# Nanobody edits against a putative transcriptional regulator from Salmonella enterica

Target sequence: MSEGFRNELEALAAPSREHRRLEAGVMKALLVQLCDGHYLSVAVMEILLGRKAQSIRQNYLKPMVDSKQLKLAFPNKPNSPKQGYTLS

Starting nanobody, numbered sequentially along the chain: EVQLVESGGGLVQPGGSLRLSCAASGFTFLAYGMAWFRQAPGKEREFVAESLLAYGTKYGASVVGRFTMSRDDSKNTVYLQMNSLRAEDTAVYYCAARRAREFRGSPYYWGQGTLVTVSS

In silico complex, binder last:
């Protein structure tokens, strides 16, 4: 990951790290924007968003994959520890 | 392809109100920042409002306190509520969109515009 690209993702996700609470619709928008154009793992999202990976997965990623807002890198292995997420 | 279609423009008296709508299609709505601009006859295009969701909404100095931008993600639509309208608000109002992740360097996509005339 280039330094410029990492800096863009970190800047985009800053509101999640700076505020204890964001509205669910705003969190969904951040996740859509972070996943635009590439795959991200939940481990990377945890760092960028400053939130627990399990919380991100349960509250956002699973419902967003189910509603086809996001898609999986490994759709046949949904619980893969190497799993990544991108825009559908 | 990206399409932005404005509606709700018209003739209104000073002190009146109008609500503009912009229906968006051809892109993932939550991946884009949405904005309103306006252009009065013989003048340059002027910033009115922009929403990047997590960064809130920014307003131009000439409209702050009078205009409110909102969005309905279920309808892929943004709105501009214009209150306390003045003659100097007369302009063609444009909906605009740009990718939020590249917000600094992204070009805007533009709608066709809707005319607002504030006159007695």
């Amino acid at each position: 990951m280039s330094e410029g690209f990492r800096n863009e993702l970190e800047a985009l996700a800053a509101p999640s790290r700076e505020h204890r609470r964001l509205e669910a619709g705003v969190m969904k928008a951040l996740l859509v924007q972070l996943c635009d154009g590439h795959y991200l793992s939940v481990a990377v999202m945890e760092i960028l968003l400053g939130r627990k990976a399990q919380s991100i997965r349960q509250n956002y990623l699973k419902p967003m994959v189910d509603s086809k807002q996001l898609k999986l890198a490994f759709p046949n292995k949904p619980n893969s520890p190497k799993q990544g997420y991108t825009l559908s | 392809e990206v399409q932005l279609v404005e509606s709700g423009g018209g003739l209104v008296q000073p002190g009146g109100s109008l609500r503009l709508s912009c229906a968006a299609s051809g892109f993932t709505f939550l991946a884009y920042g949405m904005a309103w601009f306006r252009q009065a006859p013989g003048k340059e295009r002027e910033f009115v409002a922009e929403s990047l969701l997590a960064y809130g909404t920014k307003y131009g100095a000439s409209v702050v306190g009078r205009f409110t931008m909102s969005r309905d993600d279920s309808k892929n639509t943004v709105y501009l509520q214009m209150n306390s309208l003045r003659a100097e608000d007369t302009a063609v109002y444009y909906c605009a969109a740009r990718r939020a992740r590249e917000f600094r360097g992204s070009p805007y996509y533009w709608g066709q515009g809707t005319l607002v005339t504030v006159s007695s």

All structures and binding effects here are computed predictions, and none has been measured.

## The CDR1 and CDR2 contacts and their CDR3 neighbors

When T to L at position 28 and Y to F at position 55 are introduced into the nanobody, the predicted complex is far weaker. Binder T28, in CDR1, rests against target L87, while binder Y55, in CDR2, packs on target P15 and hydrogen bonds to the backbone of target A11. Phenylalanine lacks the hydroxyl for that bond, but the mutant has no reliable pose, so neither edit can be singled out. The starting design remains the running best, on which each mutant is built.

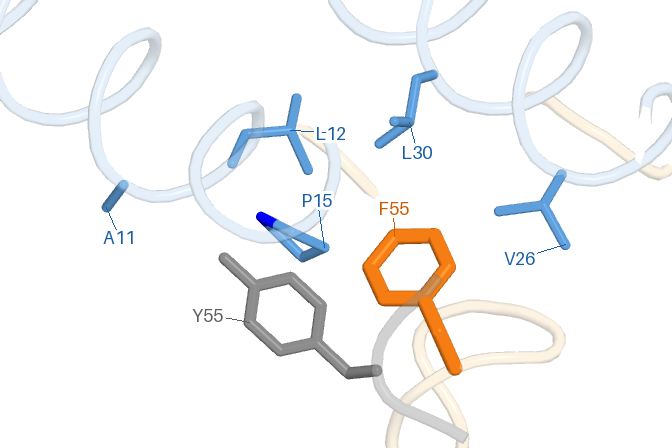
Y to F at position 55 near target A11 and P15, with the old side chain gray, the new one orange and target residues blue. Each close-up shows one of several predicted models, with close polar atoms joined by dashes; the text goes by what most predictions agree on, which may be fewer bonds.

The model suggests that L to I at position 30 with R to G at position 101 greatly loosens binding. Binder L30 lies against K28, A29 and V32 on a target helix, and its backbone hydrogen bonds to target Q33. Binder R101, in CDR3, packs on target L9, L12 and D36 and bonds to the D36 backbone. Glycine removes that whole side chain, a plausible cost, though the new placement is uncertain.

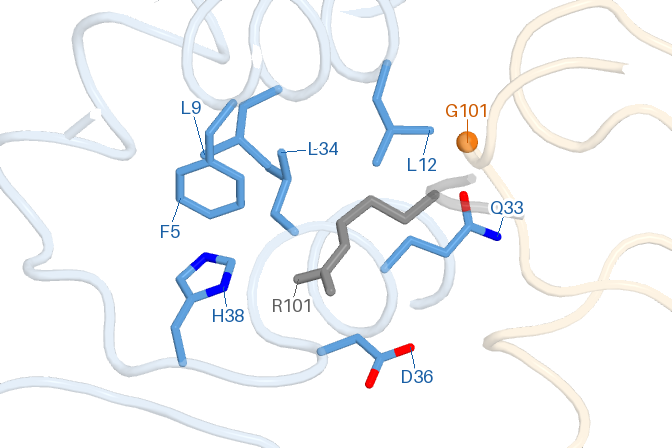
R to G at position 101, overlaid on the earlier pose, near target L9, L12 and D36.

With L to F at position 30 and Y to S at position 55, predicted binding suffers badly. Phenylalanine may be too bulky beside target A29 and V32, and serine is probably too short to cover target P15. Without a dependable pose, both reasons are inferences.

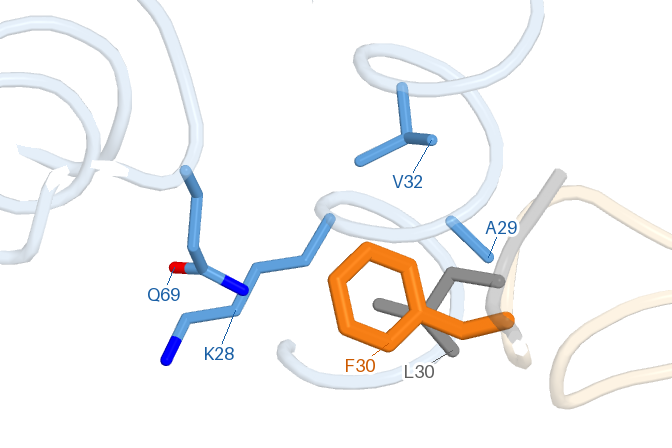
L to F at position 30, overlaid on the earlier pose, near target K28, A29 and V32.

Y to F at position 55 with A to R at position 100 is expected to leave the binder holding the target far less tightly. Binder A100 sits against target Q33, where a long, charged arginine may not fit. The tyrosine hydroxyl is also gone again, and the model settles on no clear arrangement.

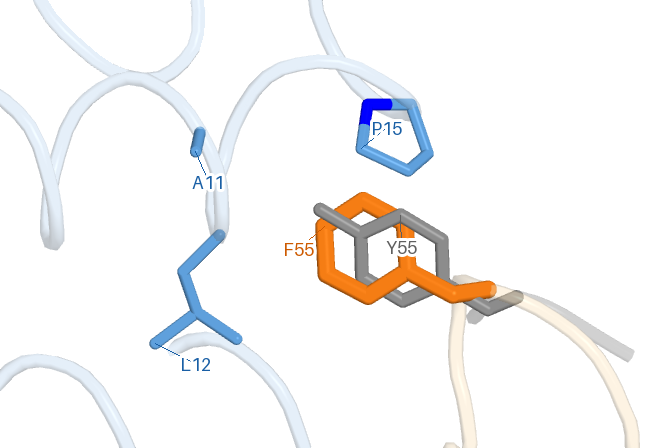
Y to F at position 55 near target A11, L12 and P15.

The mutant with T to F at position 28, L to I at position 30 and R to K at position 99 binds much worse, by prediction. Binder R99 forms a salt bridge with D36 in a target loop. Lysine keeps the charge but has less reach and fewer ways to hydrogen bond. Both CDR1 contacts are altered too, and the unresolved pose cannot separate these effects.

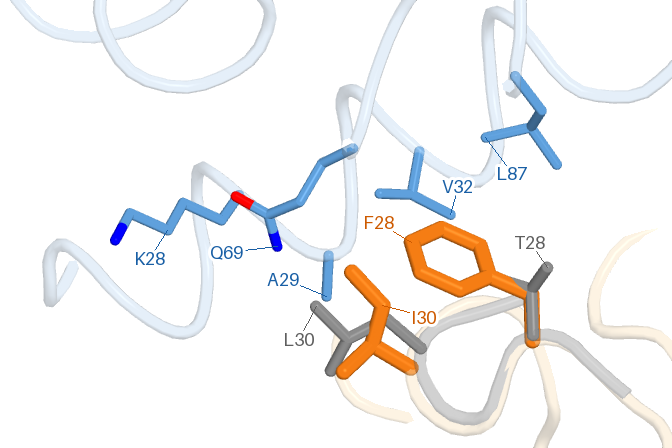
L to I at position 30 and T to F at position 28, overlaid on the earlier pose, near target A29, V32 and L87.

The mutant carrying T to E at position 28 and R to N at position 99 is predicted to bind far less strongly. Glutamate brings a charge to the site beside hydrophobic target L87, and neutral asparagine cannot form a salt bridge with target D36. Either could explain why no convincing complex emerges.

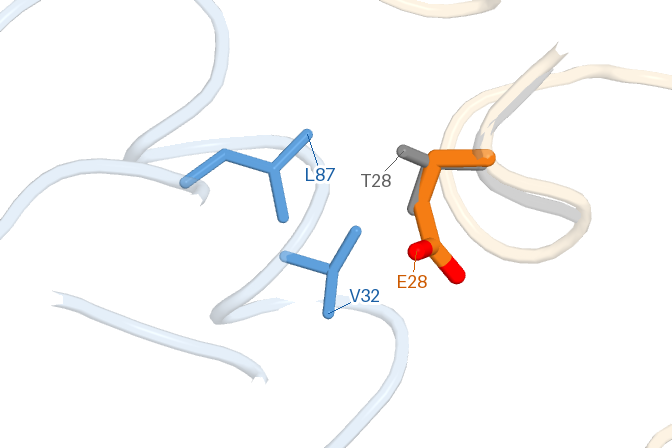
T to E at position 28 near target V32 and L87.

When L to I at position 30 and R to I at position 99 are introduced, the computed complex is much weaker and its geometry uncertain. Isoleucine at 99 offers target D36 no charged partner. At 30, it branches closer to the backbone than leucine and may sit poorly against the target helix.

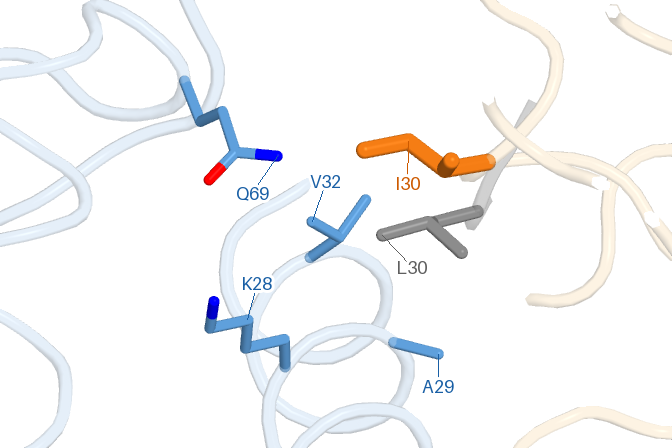
L to I at position 30 near target K28, A29 and V32.

Modeling suggests that A to S at position 31 with Y to V at position 55 sharply loosens binding. Binder A31 only grazes target V32, Q33, D36 and L87, and serine adds a polar group there. Valine may be too short to replace tyrosine against target P15. No trustworthy pose results, and the starting design is still the running best.

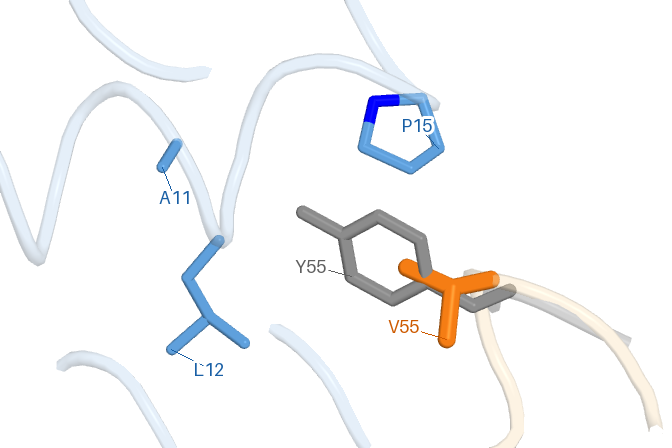
Y to V at position 55 near target A11, L12 and P15.

## CDR3 and the loops beside it

With L to R at position 52, E to P at position 102 and F to L at position 103, predicted binding improves. None of the old residues holds a steady contact. Now binder L103 packs on target E8 and hydrogen bonds to it through the backbone, P102 brushes it, and R101 gains a salt bridge to it. Removing the negative charge at 102 may ease the approach to this acidic residue, though no edit is tested alone. Binder R52 has no lasting contact in this mutant, which becomes the running best.

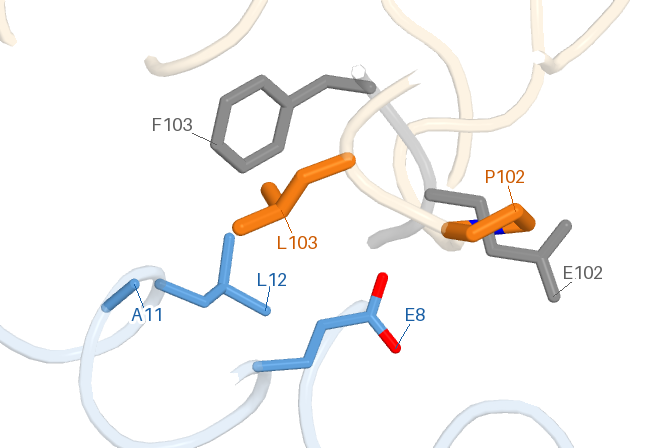
F to L at position 103 and E to P at position 102 near target E8, A11 and L12.

L to F at position 30 with A to S at position 31 is expected to leave the binder attached far less tightly. The model cannot place this mutant with confidence. Both edits have appeared in earlier weakened mutants, which hints that the surface around target V32 suits the original leucine and alanine.

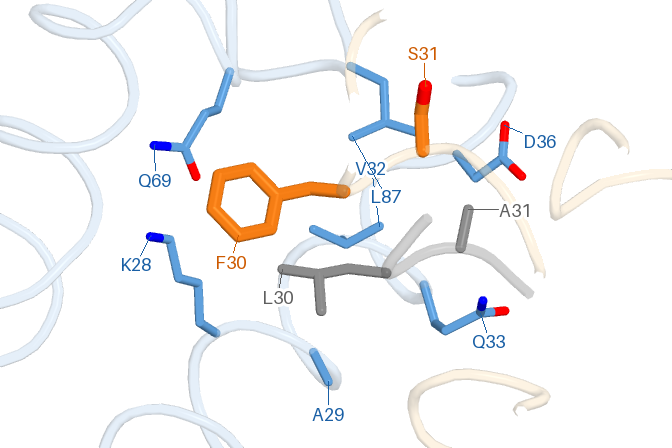
L to F at position 30 and A to S at position 31 near target A29, V32 and Q33.

The mutant with R to H at position 99 and A to H at position 100 binds much worse in the model, with no settled pose. Histidine is short and mostly neutral, a poor substitute for arginine opposite target D36, and its ring may crowd target Q33 where alanine fits.

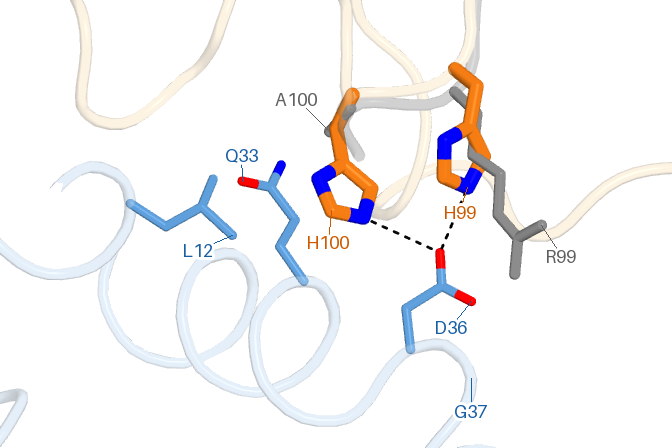
R to H at position 99 and A to H at position 100 near target Q33 and D36.

## CDR2, CDR3 and the target helices

The mutant with Y to I at position 55 and P to Y at position 107 is predicted to bind far more strongly. In the running best, binder Y55 packs on target P15 but no longer bonds to target A11. Isoleucine packs on target V26 instead, a good hydrophobic match. Binder R52 now packs on target L12 and hydrogen bonds to its backbone and to target Q33, while binder R101 loses its salt bridge with target E8.

The slimmer side chain may let CDR2 settle closer. Neither residue at 107 touches the target steadily, but an indirect contribution is possible. Both edits enter the running best.

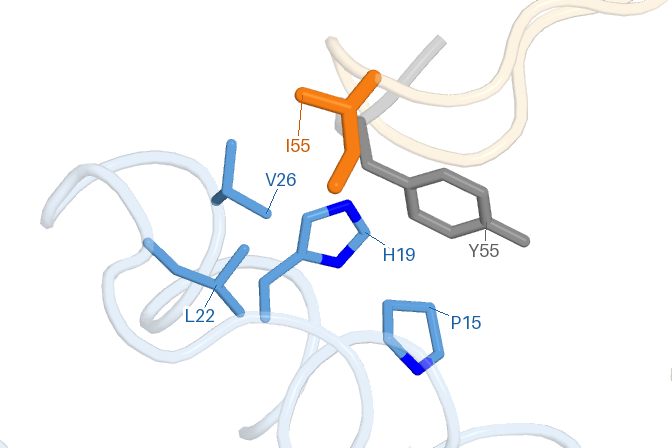
Y to I at position 55 near target P15, L22 and V26.

When L to R at position 30 and L to N at position 103 are introduced, the modeled complex is far weaker. Binder R30 keeps leucine's contacts and also packs on target K28, although their like charges may repel. Binder L103 packs on target A11 and L12 and bonds to target E8, whereas polar N103 merely skims E8. Binder R52 also loses hydrogen bonds to target L12 and Q33, and binder L53 leaves target P15. Losing the hydrophobic contact at 103 may unsettle its neighbors.

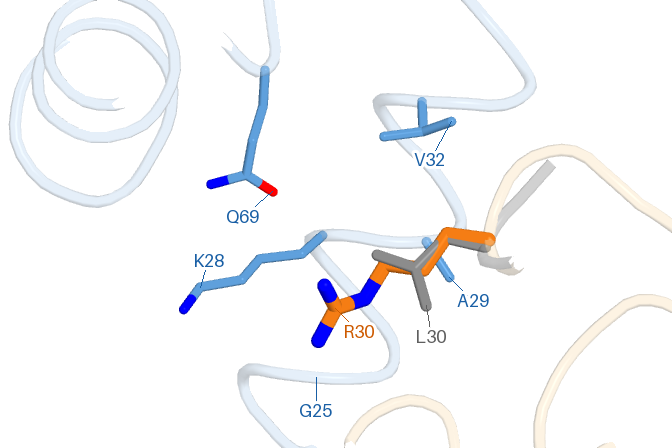
L to R at position 30 near target K28, A29 and V32.

The model suggests that R to H at position 99, R to N at position 101 and L to I at position 103 together greatly loosen binding. Binder R101 spans target E8, L9 and L12 and hydrogen bonds to target H38 and the backbones of Q33 and D36. Asparagine probably cannot reach so far. The salt bridge at 99 and the packing at 103 are also at risk, but no firm pose shows which matters most.

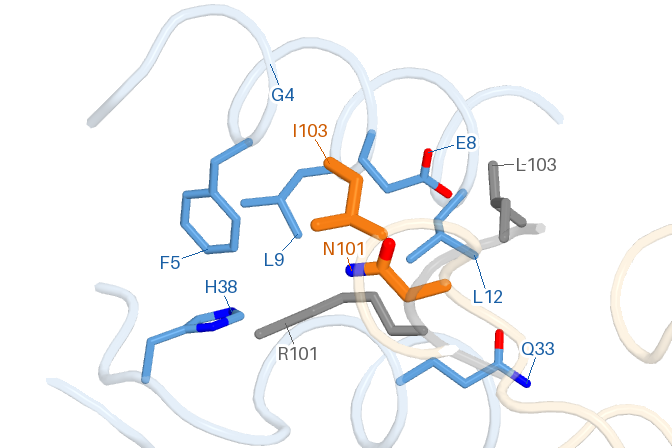
R to N at position 101 and L to I at position 103 near target E8, L12 and H38.

With G to A at position 33 and P to K at position 102, computed binding improves. Binder position 33 makes no steady contact either way, and lysine, like proline, only brushes target E8. Binder R101 regains its salt bridge with E8 and gives up packing on target L12. Extra positive charge near E8 may help, or alanine may stiffen CDR1; the contacts do not decide. This mutant becomes the running best.

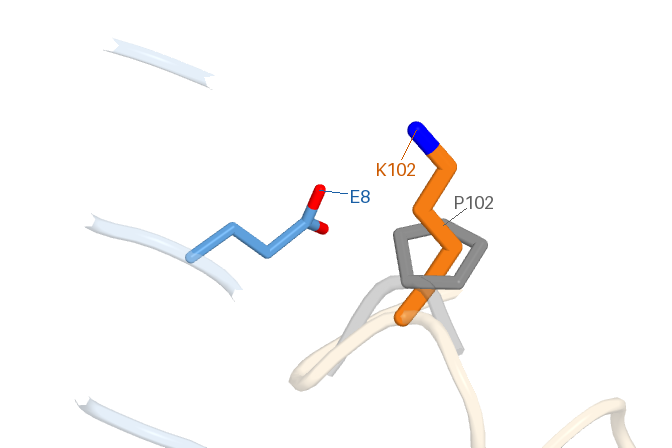
P to K at position 102 near target E8.

R to L at position 52, I to P at position 55 and Y to P at position 107 are expected to leave the binder holding on far less tightly. Leucine loses arginine's contacts with target L12 and Q33, proline at 55 leaves target V26, and 107 still makes no steady contact. Binder L53 slips from target P15, and binder L103 from target A11 and L12. New contacts from binder L53, R101 and K102, to target Q33, L12 and E8 respectively, apparently do not compensate. These edits are dropped.

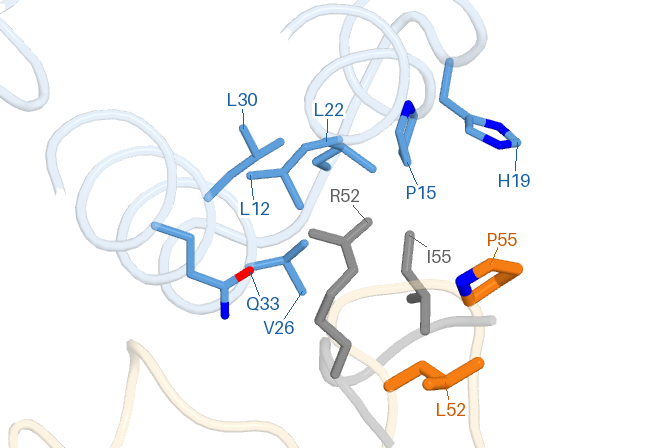
R to L at position 52 and I to P at position 55 near target L12, V26 and Q33.

## The interface as a whole

The best design carries A33, R52, I55, K102, L103 and Y107. It has a confidently modeled interface and is predicted to bind far better than the starting nanobody.

Final sequence: EVQLVESGGGLVQPGGSLRLSCAASGFTFLAYAMAWFRQAPGKEREFVAESRLAIGTKYGASVVGRFTMSRDDSKNTVYLQMNSLRAEDTAVYYCAARRARKLRGSYYYWGQGTLVTVSS

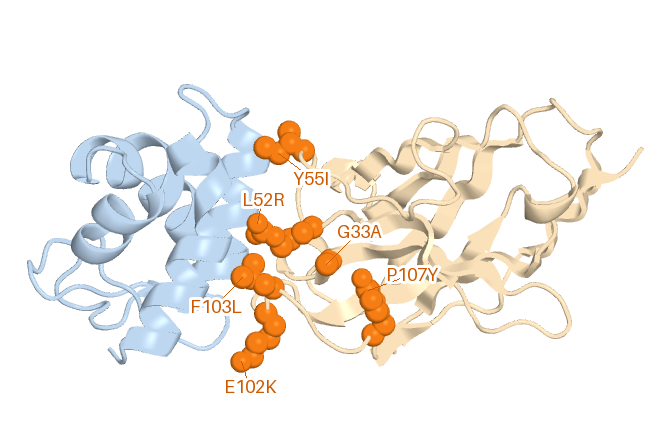
The final complex, with the target pale blue, the binder pale orange and side chains that differ from the start as orange spheres.

The predictions favor aliphatic side chains against the target helices: binder L30 on target K28, A29 and V32; binder L53 on target P15, V26, A29 and L30; binder I55 on target V26; and binder L103 on target A11 and L12. They also favor arginines, with binder R99 paired to target D36, R101 paired to target E8, and R52 hydrogen bonding to target Q33 and the L12 backbone. A small alanine at binder position 100 suits the space beside target Q33.

The models disfavor shortening those arginines, enlarging position 100, replacing leucine at 30 or 103, and placing proline at 55. Because every mutant combines edits, these preferences are inferences rather than isolated effects.